Student: Our target is a LytTR family DNA-binding domain-containing protein from Bacteroidaceae, and the binder is a nanobody. I'll number each chain sequentially as shown.
Target: MTIPNVSIPLSDILYIEALGNYVKIVRISGGHVLTRSNLKAIADLLPDEAFLRIHRSYVIAVGRVEQFTKNQVKLTGKDVVLPIGDCYAAQVIAVLSGSV
Starting design: QVQLVESGGGVVQPGRSLRLSCAASGSISSIGVMGWYRQAPGKQRELVASIFSEIDETNYADSVKGRFTISRDNSKNTMYLQMNSLKPEDTAVYYCYASEDAVVDSDRPPEDPYWGQGTQVTVSS

The two are predicted to dock like this:
């Protein structure tokens, strides 16, 4: 994924968080990138099979899901737990339960 | 087109506190992030803290987390760094910086930021 002045390997993206007029792209390798954008615009740059929007404020790397429940997802490596939005729950559970 | 003026540096004993100020002037409407770097003798300039103008987001180097607090007074176009529990390894020239609304990578300095002239902080017994 390329944004102005920064190229971010897809394999290094753990999750993406919306913060007002910014998105925060959290890296597996450590640290993050903040850029002025919205979550839809960033998600449109990502392959649908590898990344999943779970909340109005969160997109996750599906391959990094350690555990999930009806209302939250735990990601590997960083002890990260993120909420699943009510409007996203059915779709998220379907994707995470049926990942083939 | 942006001028940054630091103040508040000095010589203090370990365990004491200092507050740095950075006043911004000029064409500041496009500035989205401000912060502090420091450079100790013989070392590279390193990020200390940063703060965003439009969101409640701050970033700190691990070495200063819990001891330093960055804040901003938009009515005065001034950013502050409260430095508590100062240690000898905090000795450095502290530089204020400002960046336009661009990509900010926590691992790399922004490209072409505005810099202040620096203020010396010395922590010595």
């Amino acid at each position: 994924m390329t944004i102005p002045n920064v190229s971010i390997p897809l394999s290094d993206i753990l999750y993406i968080e919306a913060l007002g007029n910014y998105v925060k792209i959290v890296r597996i390798s450590g640290g993050h990138v903040l850029t002025r954008s919205n979550l839809k615009a960033i998600a449109d740059l990502l392959p649908d099979e590898a990344f999943l929007r779970i909340h109005r404020s969160y997109v996750i790397a599906v391959g990094r899901v350690e555990q999930f429940t009806k209302n939250q997802v735990k990601l590997t490596g960083k002890d990260v737990v993120l909420p699943i939005g009510d409007c996203y729950a059915a779709q998220v559970i379907a994707v995470l339960s049926g990942s083939v | 087109q942006v001028q940054l003026v630091e103040s508040g540096g000095g010589v203090v004993q370990p365990g004491r506190s200092l507050r740095l100020s950075c006043a911004a002037s000029g064409s500041i409407s496009s500035i989205g992030v401000m912060g502090w770097y420091r450079q100790a003798p013989g070392k590279q300039r390193e990020l200390v803290a940063s703060i965003f103008s439009e969101i409640d987001e701050t970033n700190y180097a691990d070495s200063v987390k819990g001891r330093f607090t960055i804040s901003r007074d938009n009515s005065k176009n001034t950013m502050y760094l409260q430095m508590n529990s100062l240690k000898p390894e905090d000795t450095a020239v502290y530089y204020c910086y400002a960046s336009e609304d661009a990509v900010v990578d926590s691992d790399r300095p922004p490209e072409d930021p505005y810099w202040g002239q620096g203020t010396q902080v010395t922590v010595s017994s």
How does the starting design sit on the target?

Tutor: We can't say. The model finds no pose it trusts, so there are no starting contacts to reason from. Everything here, structures and outcomes alike, is computed by a structure prediction model, and no experiment has tested it. Each step is compared with the parent, the best design so far.

Student: The first step combines E100D, V104I and D112N, all in CDR3. What happens?

Tutor: The trio is predicted to strengthen binding, so it becomes the parent. A trusted pose now appears, in which the backbone of the binder's I104 hydrogen-bonds to the backbone of the target's L34. D100 and N112 have no steady contact with the target. Since the swaps came together, none can be credited alone.

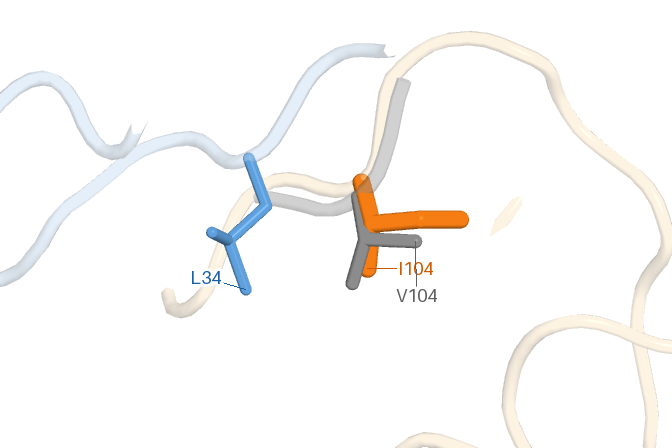
V104I beside the target's L34, with the old side chain gray, the new one orange and the target blue. The close-ups each come from a single predicted structure, whose polar contacts are dashed; the discussion ignores those that don't recur across predictions.

Student: Next come I104V and S106D, again both in CDR3. How do they do?

Tutor: Together they are predicted to weaken binding, and the parent stays. Before, S106 lay against the target's H32, bonding to its backbone through both side chain and backbone, while I104 paired with L34. Afterwards the pose is no longer trustworthy. One possible reason is that aspartate brings a charge where a small, neutral serine fitted, but this pair can't separate the two swaps.

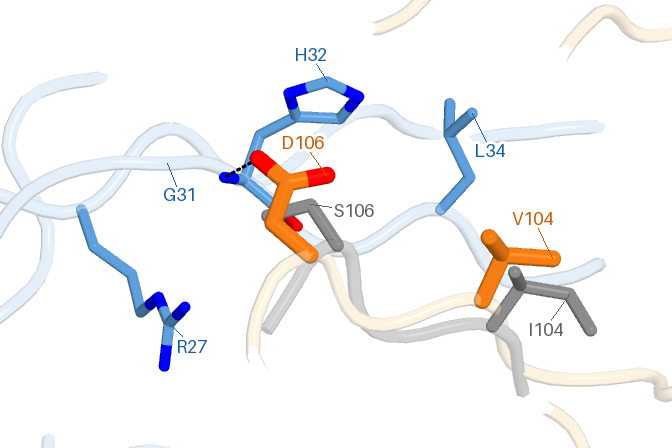
S106D and I104V, with the target's R27, G31, H32 and L34.

Student: Now I104V is paired with F52V, in CDR2. What does that do?

Tutor: This pair is predicted to strengthen binding, and both swaps are carried forward. F52 rested on the target's L34; the smaller V52 touches both L34 and Y22. V104 keeps the backbone pairing with L34. Nearby, the binder's E54 gains a hydrogen bond to the target's N21. Perhaps a compact greasy side chain suits this patch, though the credit is shared.

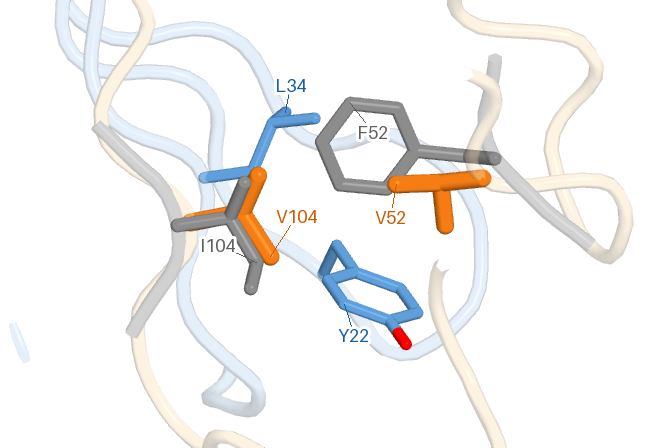
I104V and F52V, with the target's Y22 and L34.

Student: The next step is V103K with S106Y, both in CDR3. Where does that lead?

Tutor: It is predicted to weaken binding greatly, so the parent stands. V103 was nestled against the target's V6, and S106 was bonded to R27 and H32. The new pose can't be trusted, so those contacts can't be followed. A charged lysine is a poor match for a greasy valine, and tyrosine is far bulkier than serine; either could be to blame.

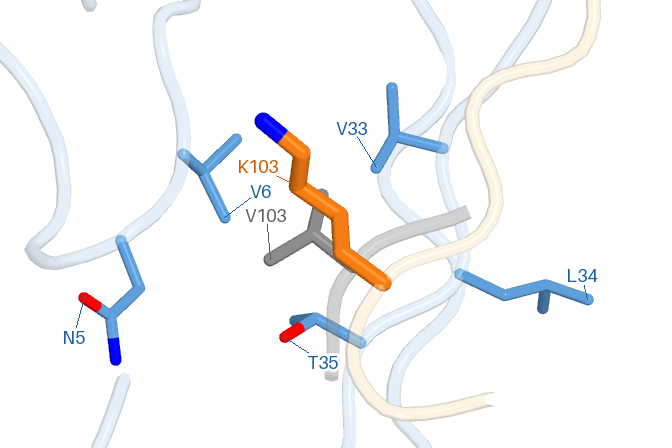
V103K, with the target's N5, V6, V33, L34 and T35.

Student: What about G32P, over in CDR1?

Tutor: Binding is predicted to stay about the same, and the swap isn't kept. The binder's G32 only grazes the target's R36, and P32 only grazes Y22. With so little contact on either side, there was probably little to gain or lose.

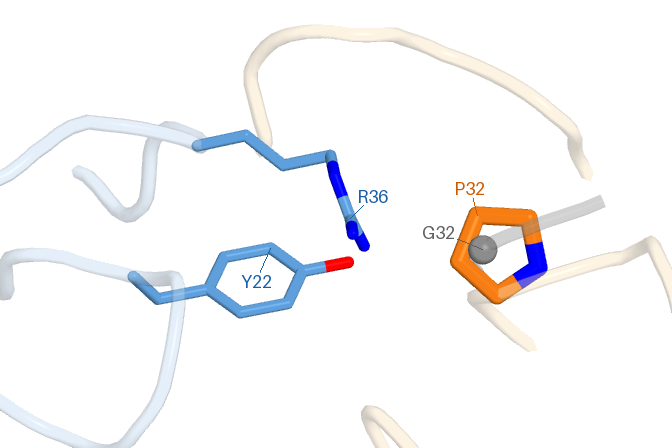
G32P, with the target's Y22 and R36.

Student: S106D now comes alone. What is its effect?

Tutor: By itself it is predicted to weaken binding greatly, so S106 remains. Yet the contacts look respectable: D106 forms a salt bridge with the target's R27 and still bonds to H32. What disappears is the backbone-to-backbone bond with H32. That loss may matter, but the contacts don't fully explain so large a drop.

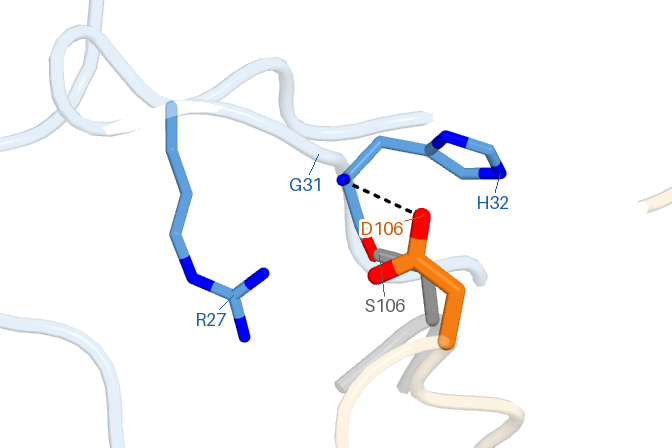
S106D, with the target's R27, G31 and H32.

Student: Then N59S in CDR2 is joined by V103I and D107N in CDR3. What is the result?

Tutor: Little changes: the trio is predicted to leave binding about where it was, and it isn't adopted. Residue 59 grazes the target's H32 either way. I103 reaches N5 as well as V6. D107 gives up its salt bridge with R27, while N107's side chain bonds to the backbone of G30. Gains and losses may cancel, but a combined step can't show that.

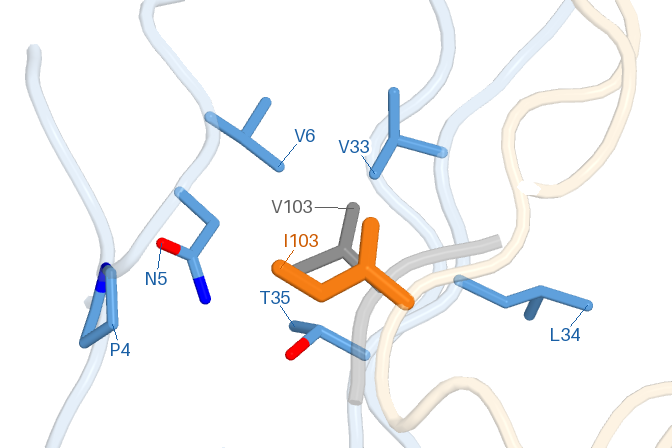
V103I, with the target's P4, N5, V6, V33, L34 and T35.

Student: How about S53I in CDR2?

Tutor: It is predicted to make no real difference to binding, so the parent is unchanged. Neither S53 nor I53 has a steady contact with the target. The binder's E57 does lose its touch on the target's K24, apparently at little cost.

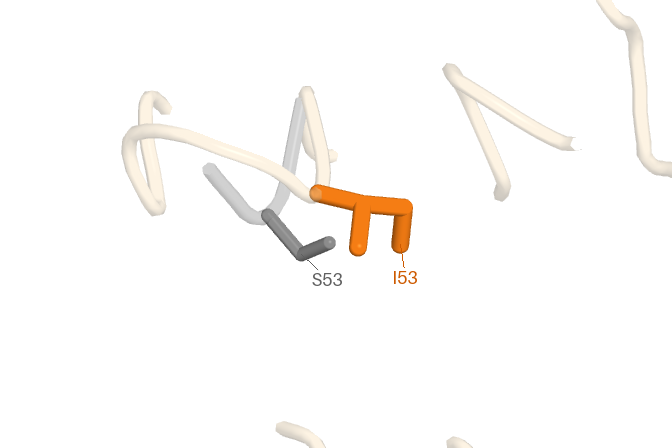
S53I, with no target residue close enough to be drawn.

Student: The next step puts G32E in CDR1 together with S106D in CDR3. Does the pair behave differently?

Tutor: No, it is predicted to weaken binding greatly, and neither swap is kept. On paper the pose gains contacts: E32 bonds to the target's Y22 and forms a salt bridge with R36, while D106 reaches R27 and keeps its backbone bond with H32. So losing that bond can't be the whole story for D106. The contacts leave this result unexplained.

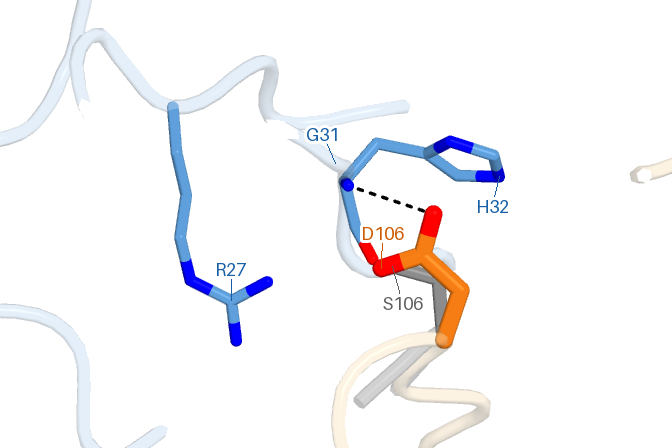
S106D, with the target's R27, G31 and H32.

Student: And D105N, in CDR3?

Tutor: Here binding is predicted to hold about steady, and D105 stays. D105 had a salt bridge with the target's R27 and rested on V33; N105 only skims R27, H32 and V33. The binder's D107 also pairs with R27 in this parent, which may soften the loss.

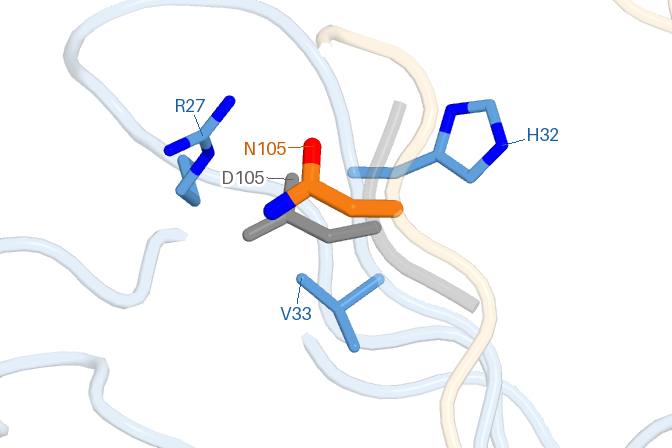
D105N, with the target's R27, H32 and V33.

Student: Let's take D107N on its own, then.

Tutor: This one is predicted to strengthen binding, and N107 joins the parent. The salt bridge from D107 to the target's R27 goes, and N107's side chain bonds to the backbone of G30 instead. A neutral, polar side chain may suit the exposed backbone there. Contact between the binder's E57 and the target's K24 also disappears.

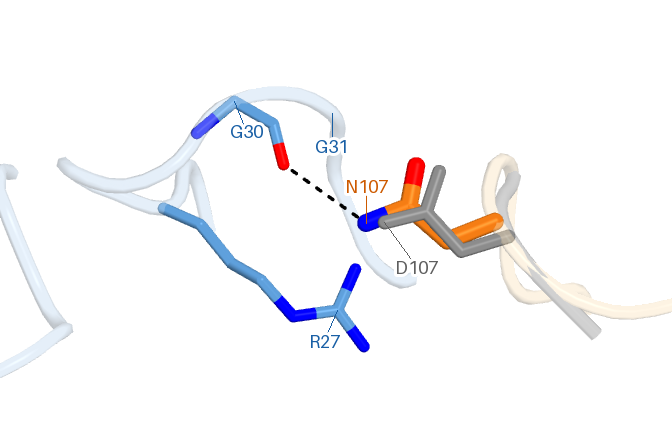
D107N, with the target's R27, G30 and G31.

Student: The following step has E54D in CDR2, plus V104Y and D105W in CDR3. How does it fare?

Tutor: It is predicted to weaken binding, so all three are dropped. D54 keeps the salt bridge with the target's R36 but loses the bond to N21. Y104 still pairs with L34 and now touches Y22 too. W105 lies on R27 and V33 without the acid's charge, and N107 loses its bond to G30. Any of these losses could contribute.

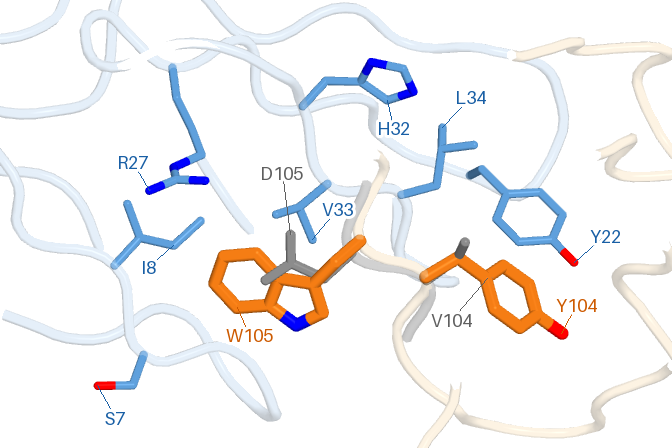
D105W and V104Y, with the target's S7, I8, Y22, R27, H32, V33 and L34.

Student: What do E54Q and N59Q do, both in CDR2?

Tutor: The two are predicted to weaken binding, and the parent holds. E54 bonded to the target's N21, lay on Y22 and formed a salt bridge with R36; Q54 merely brushes N21 and Y22. Q59 also has a looser hold on H32 than N59 had. Glutamine has no charge to offer R36, which is a likely part of the loss.

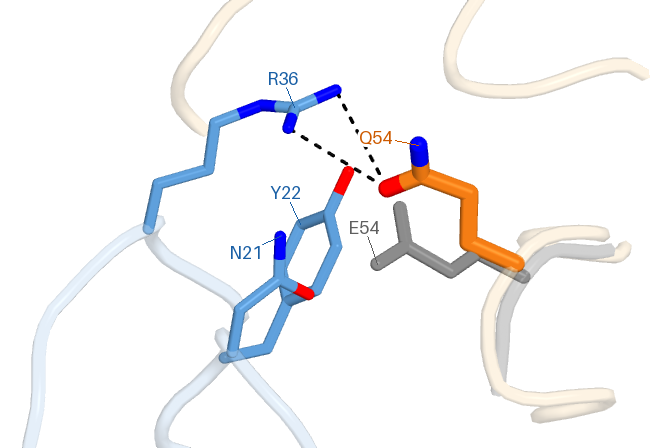
E54Q, with the target's N21, Y22 and R36.

Student: Now I55L in CDR2 goes with V104D and R108L in CDR3.

Tutor: That combination is predicted to weaken binding greatly, and nothing is carried forward. I55 sat against the target's L19 and Y22, V104 paired with L34, and R108's side chain bonded to the backbone of N5. The new pose is too uncertain to trace any of them. A charged D104 beside greasy L34 is one suspect, but the swaps can't be separated.

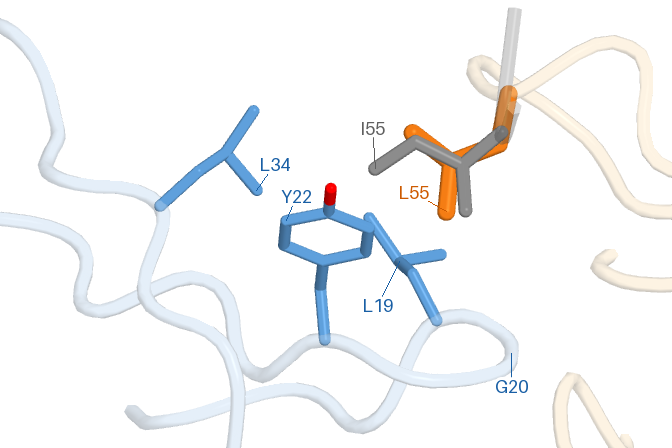
I55L, with the target's L19, G20, Y22 and L34.

Student: Next are E57V in CDR2 and A102M with V104I in CDR3. What changes?

Tutor: The trio is predicted to strengthen binding, and all three enter the parent. V57 gives up the salt bridge with the target's K24 but stays on L34. M102 gains a backbone bond with R36 and lies along it, where A102 only grazed. I104 keeps the pairing with L34. Extra greasy surface may help, though credit can't be divided.

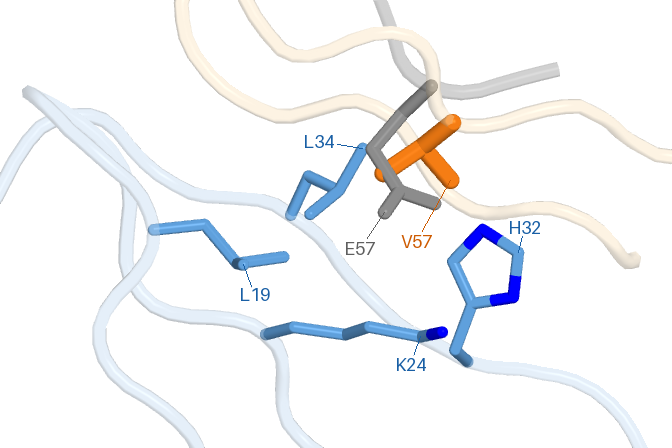
E57V, with the target's L19, K24, H32 and L34.

Student: What if S106R is tried in CDR3?

Tutor: Binding is predicted to weaken greatly, so S106 stays. R106 has no steady contact with the target, and every bond S106 made to H32 is gone. Elsewhere, E54 loses its salt bridge with R36 and N107 its bond to G30. A long, positively charged side chain probably can't take serine's place here.

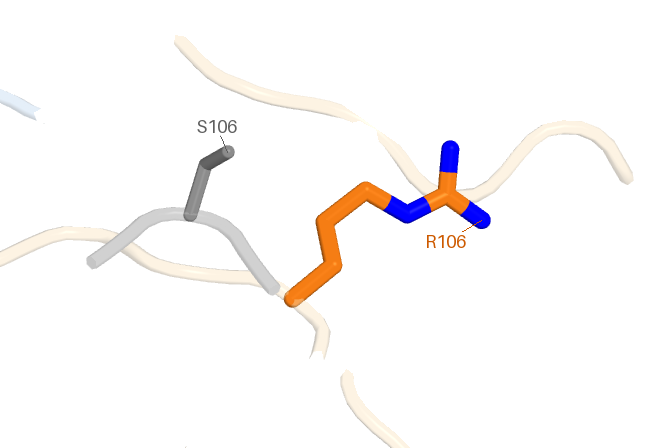
S106R, with the old binder laid onto the new pose and no target residue close enough to be drawn.

Student: And D105S, next door?

Tutor: It is predicted to weaken binding greatly, and D105 is retained. S105 skims the target's H32 and V33 and loses the salt bridge with R27. V103 and I104 pick up contacts with N5 and Y22, evidently not enough to compensate. D105N cost little earlier, when D107 also paired with R27; with N107 in place, D105 may matter more.

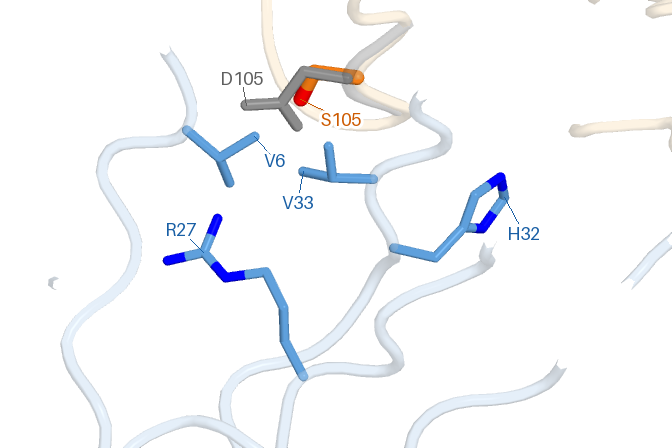
D105S, with the target's V6, R27, H32 and V33.

Student: S106D returns, this time in the newer parent. Does the new setting help it?

Tutor: It doesn't: the swap is again predicted to weaken binding greatly, and it is rejected. D106 gains a salt bridge with the target's R27 and keeps its bonds to the backbone of H32. But E54 loses its salt bridge with R36, and N107 its bond to G30. Those losses may contribute, though they hardly settle the matter.

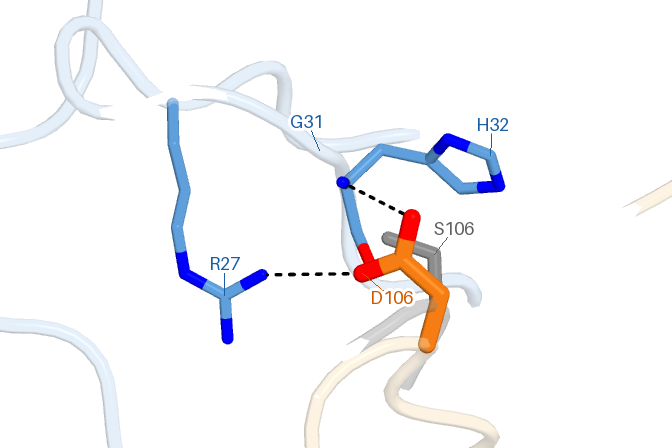
S106D, with the target's R27, G31 and H32.

Student: What about M102A, V103P and S106P together, all in CDR3?

Tutor: They are predicted to weaken binding greatly, and the parent survives. M102 and S106 had backbone bonds with the target's R36 and H32, and V103 touched V6; the new pose is too doubtful to show what remains. Proline lacks the backbone N–H that other residues have, so two of them may disrupt this paired stretch.

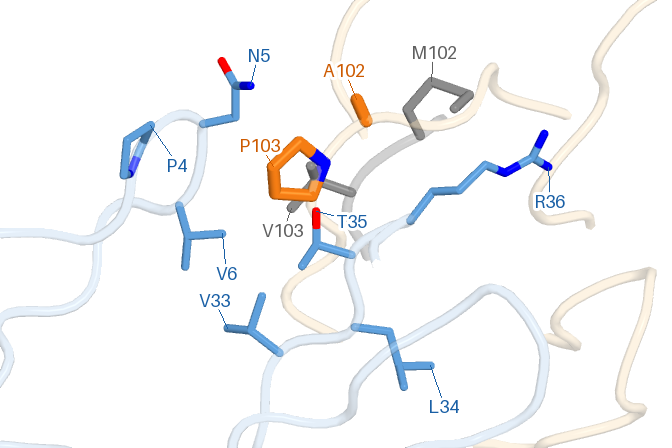
V103P and M102A, with the target's P4, N5, V6, V33, L34, T35 and R36.

Student: Which design is best overall?

Tutor: The last parent, which carries F52V, E57V, E100D, A102M, V104I, D107N and D112N. It is predicted to bind far more strongly than the starting design, in a pose the model trusts.
Final design: QVQLVESGGGVVQPGRSLRLSCAASGSISSIGVMGWYRQAPGKQRELVASIVSEIDVTNYADSVKGRFTISRDNSKNTMYLQMNSLKPEDTAVYYCYASDDMVIDSNRPPENPYWGQGTQVTVSS

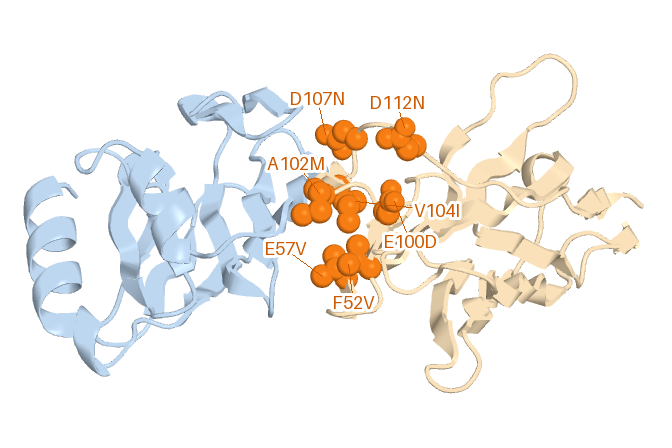
The whole final complex, with the target pale blue, the binder pale orange and the side chains that differ from the start as orange spheres.

Student: So what does this target want from a binder?

Tutor: The predictions favor a CDR3 that runs along the target's H32 to R36 stretch, with backbone bonds from M102, I104 and S106. Position 106 gives the firmest lesson: keep the small, neutral serine. Aspartate fails there alone in two parents, even with a salt bridge to R27, and arginine fails too; tyrosine and proline were only tried in company.

At 105, an acid facing R27 looks valuable, especially once 107 is asparagine, which itself is favored for reaching G30's backbone. At 104, valine and isoleucine both keep the pairing with L34; aspartate and tyrosine appear only in losing combinations. At 103, a greasy side chain suits V6, while lysine and proline remain doubtful.

In CDR2, the predictions favor glutamate at 54, facing N21 and R36, and greasy side chains at 52, 55 and 57 against L19, Y22 and L34. The support for these is softer, because those swaps were always tested in company. Above all, avoid judging a swap by its new contacts alone: D106 gains a salt bridge and is still predicted to weaken binding greatly.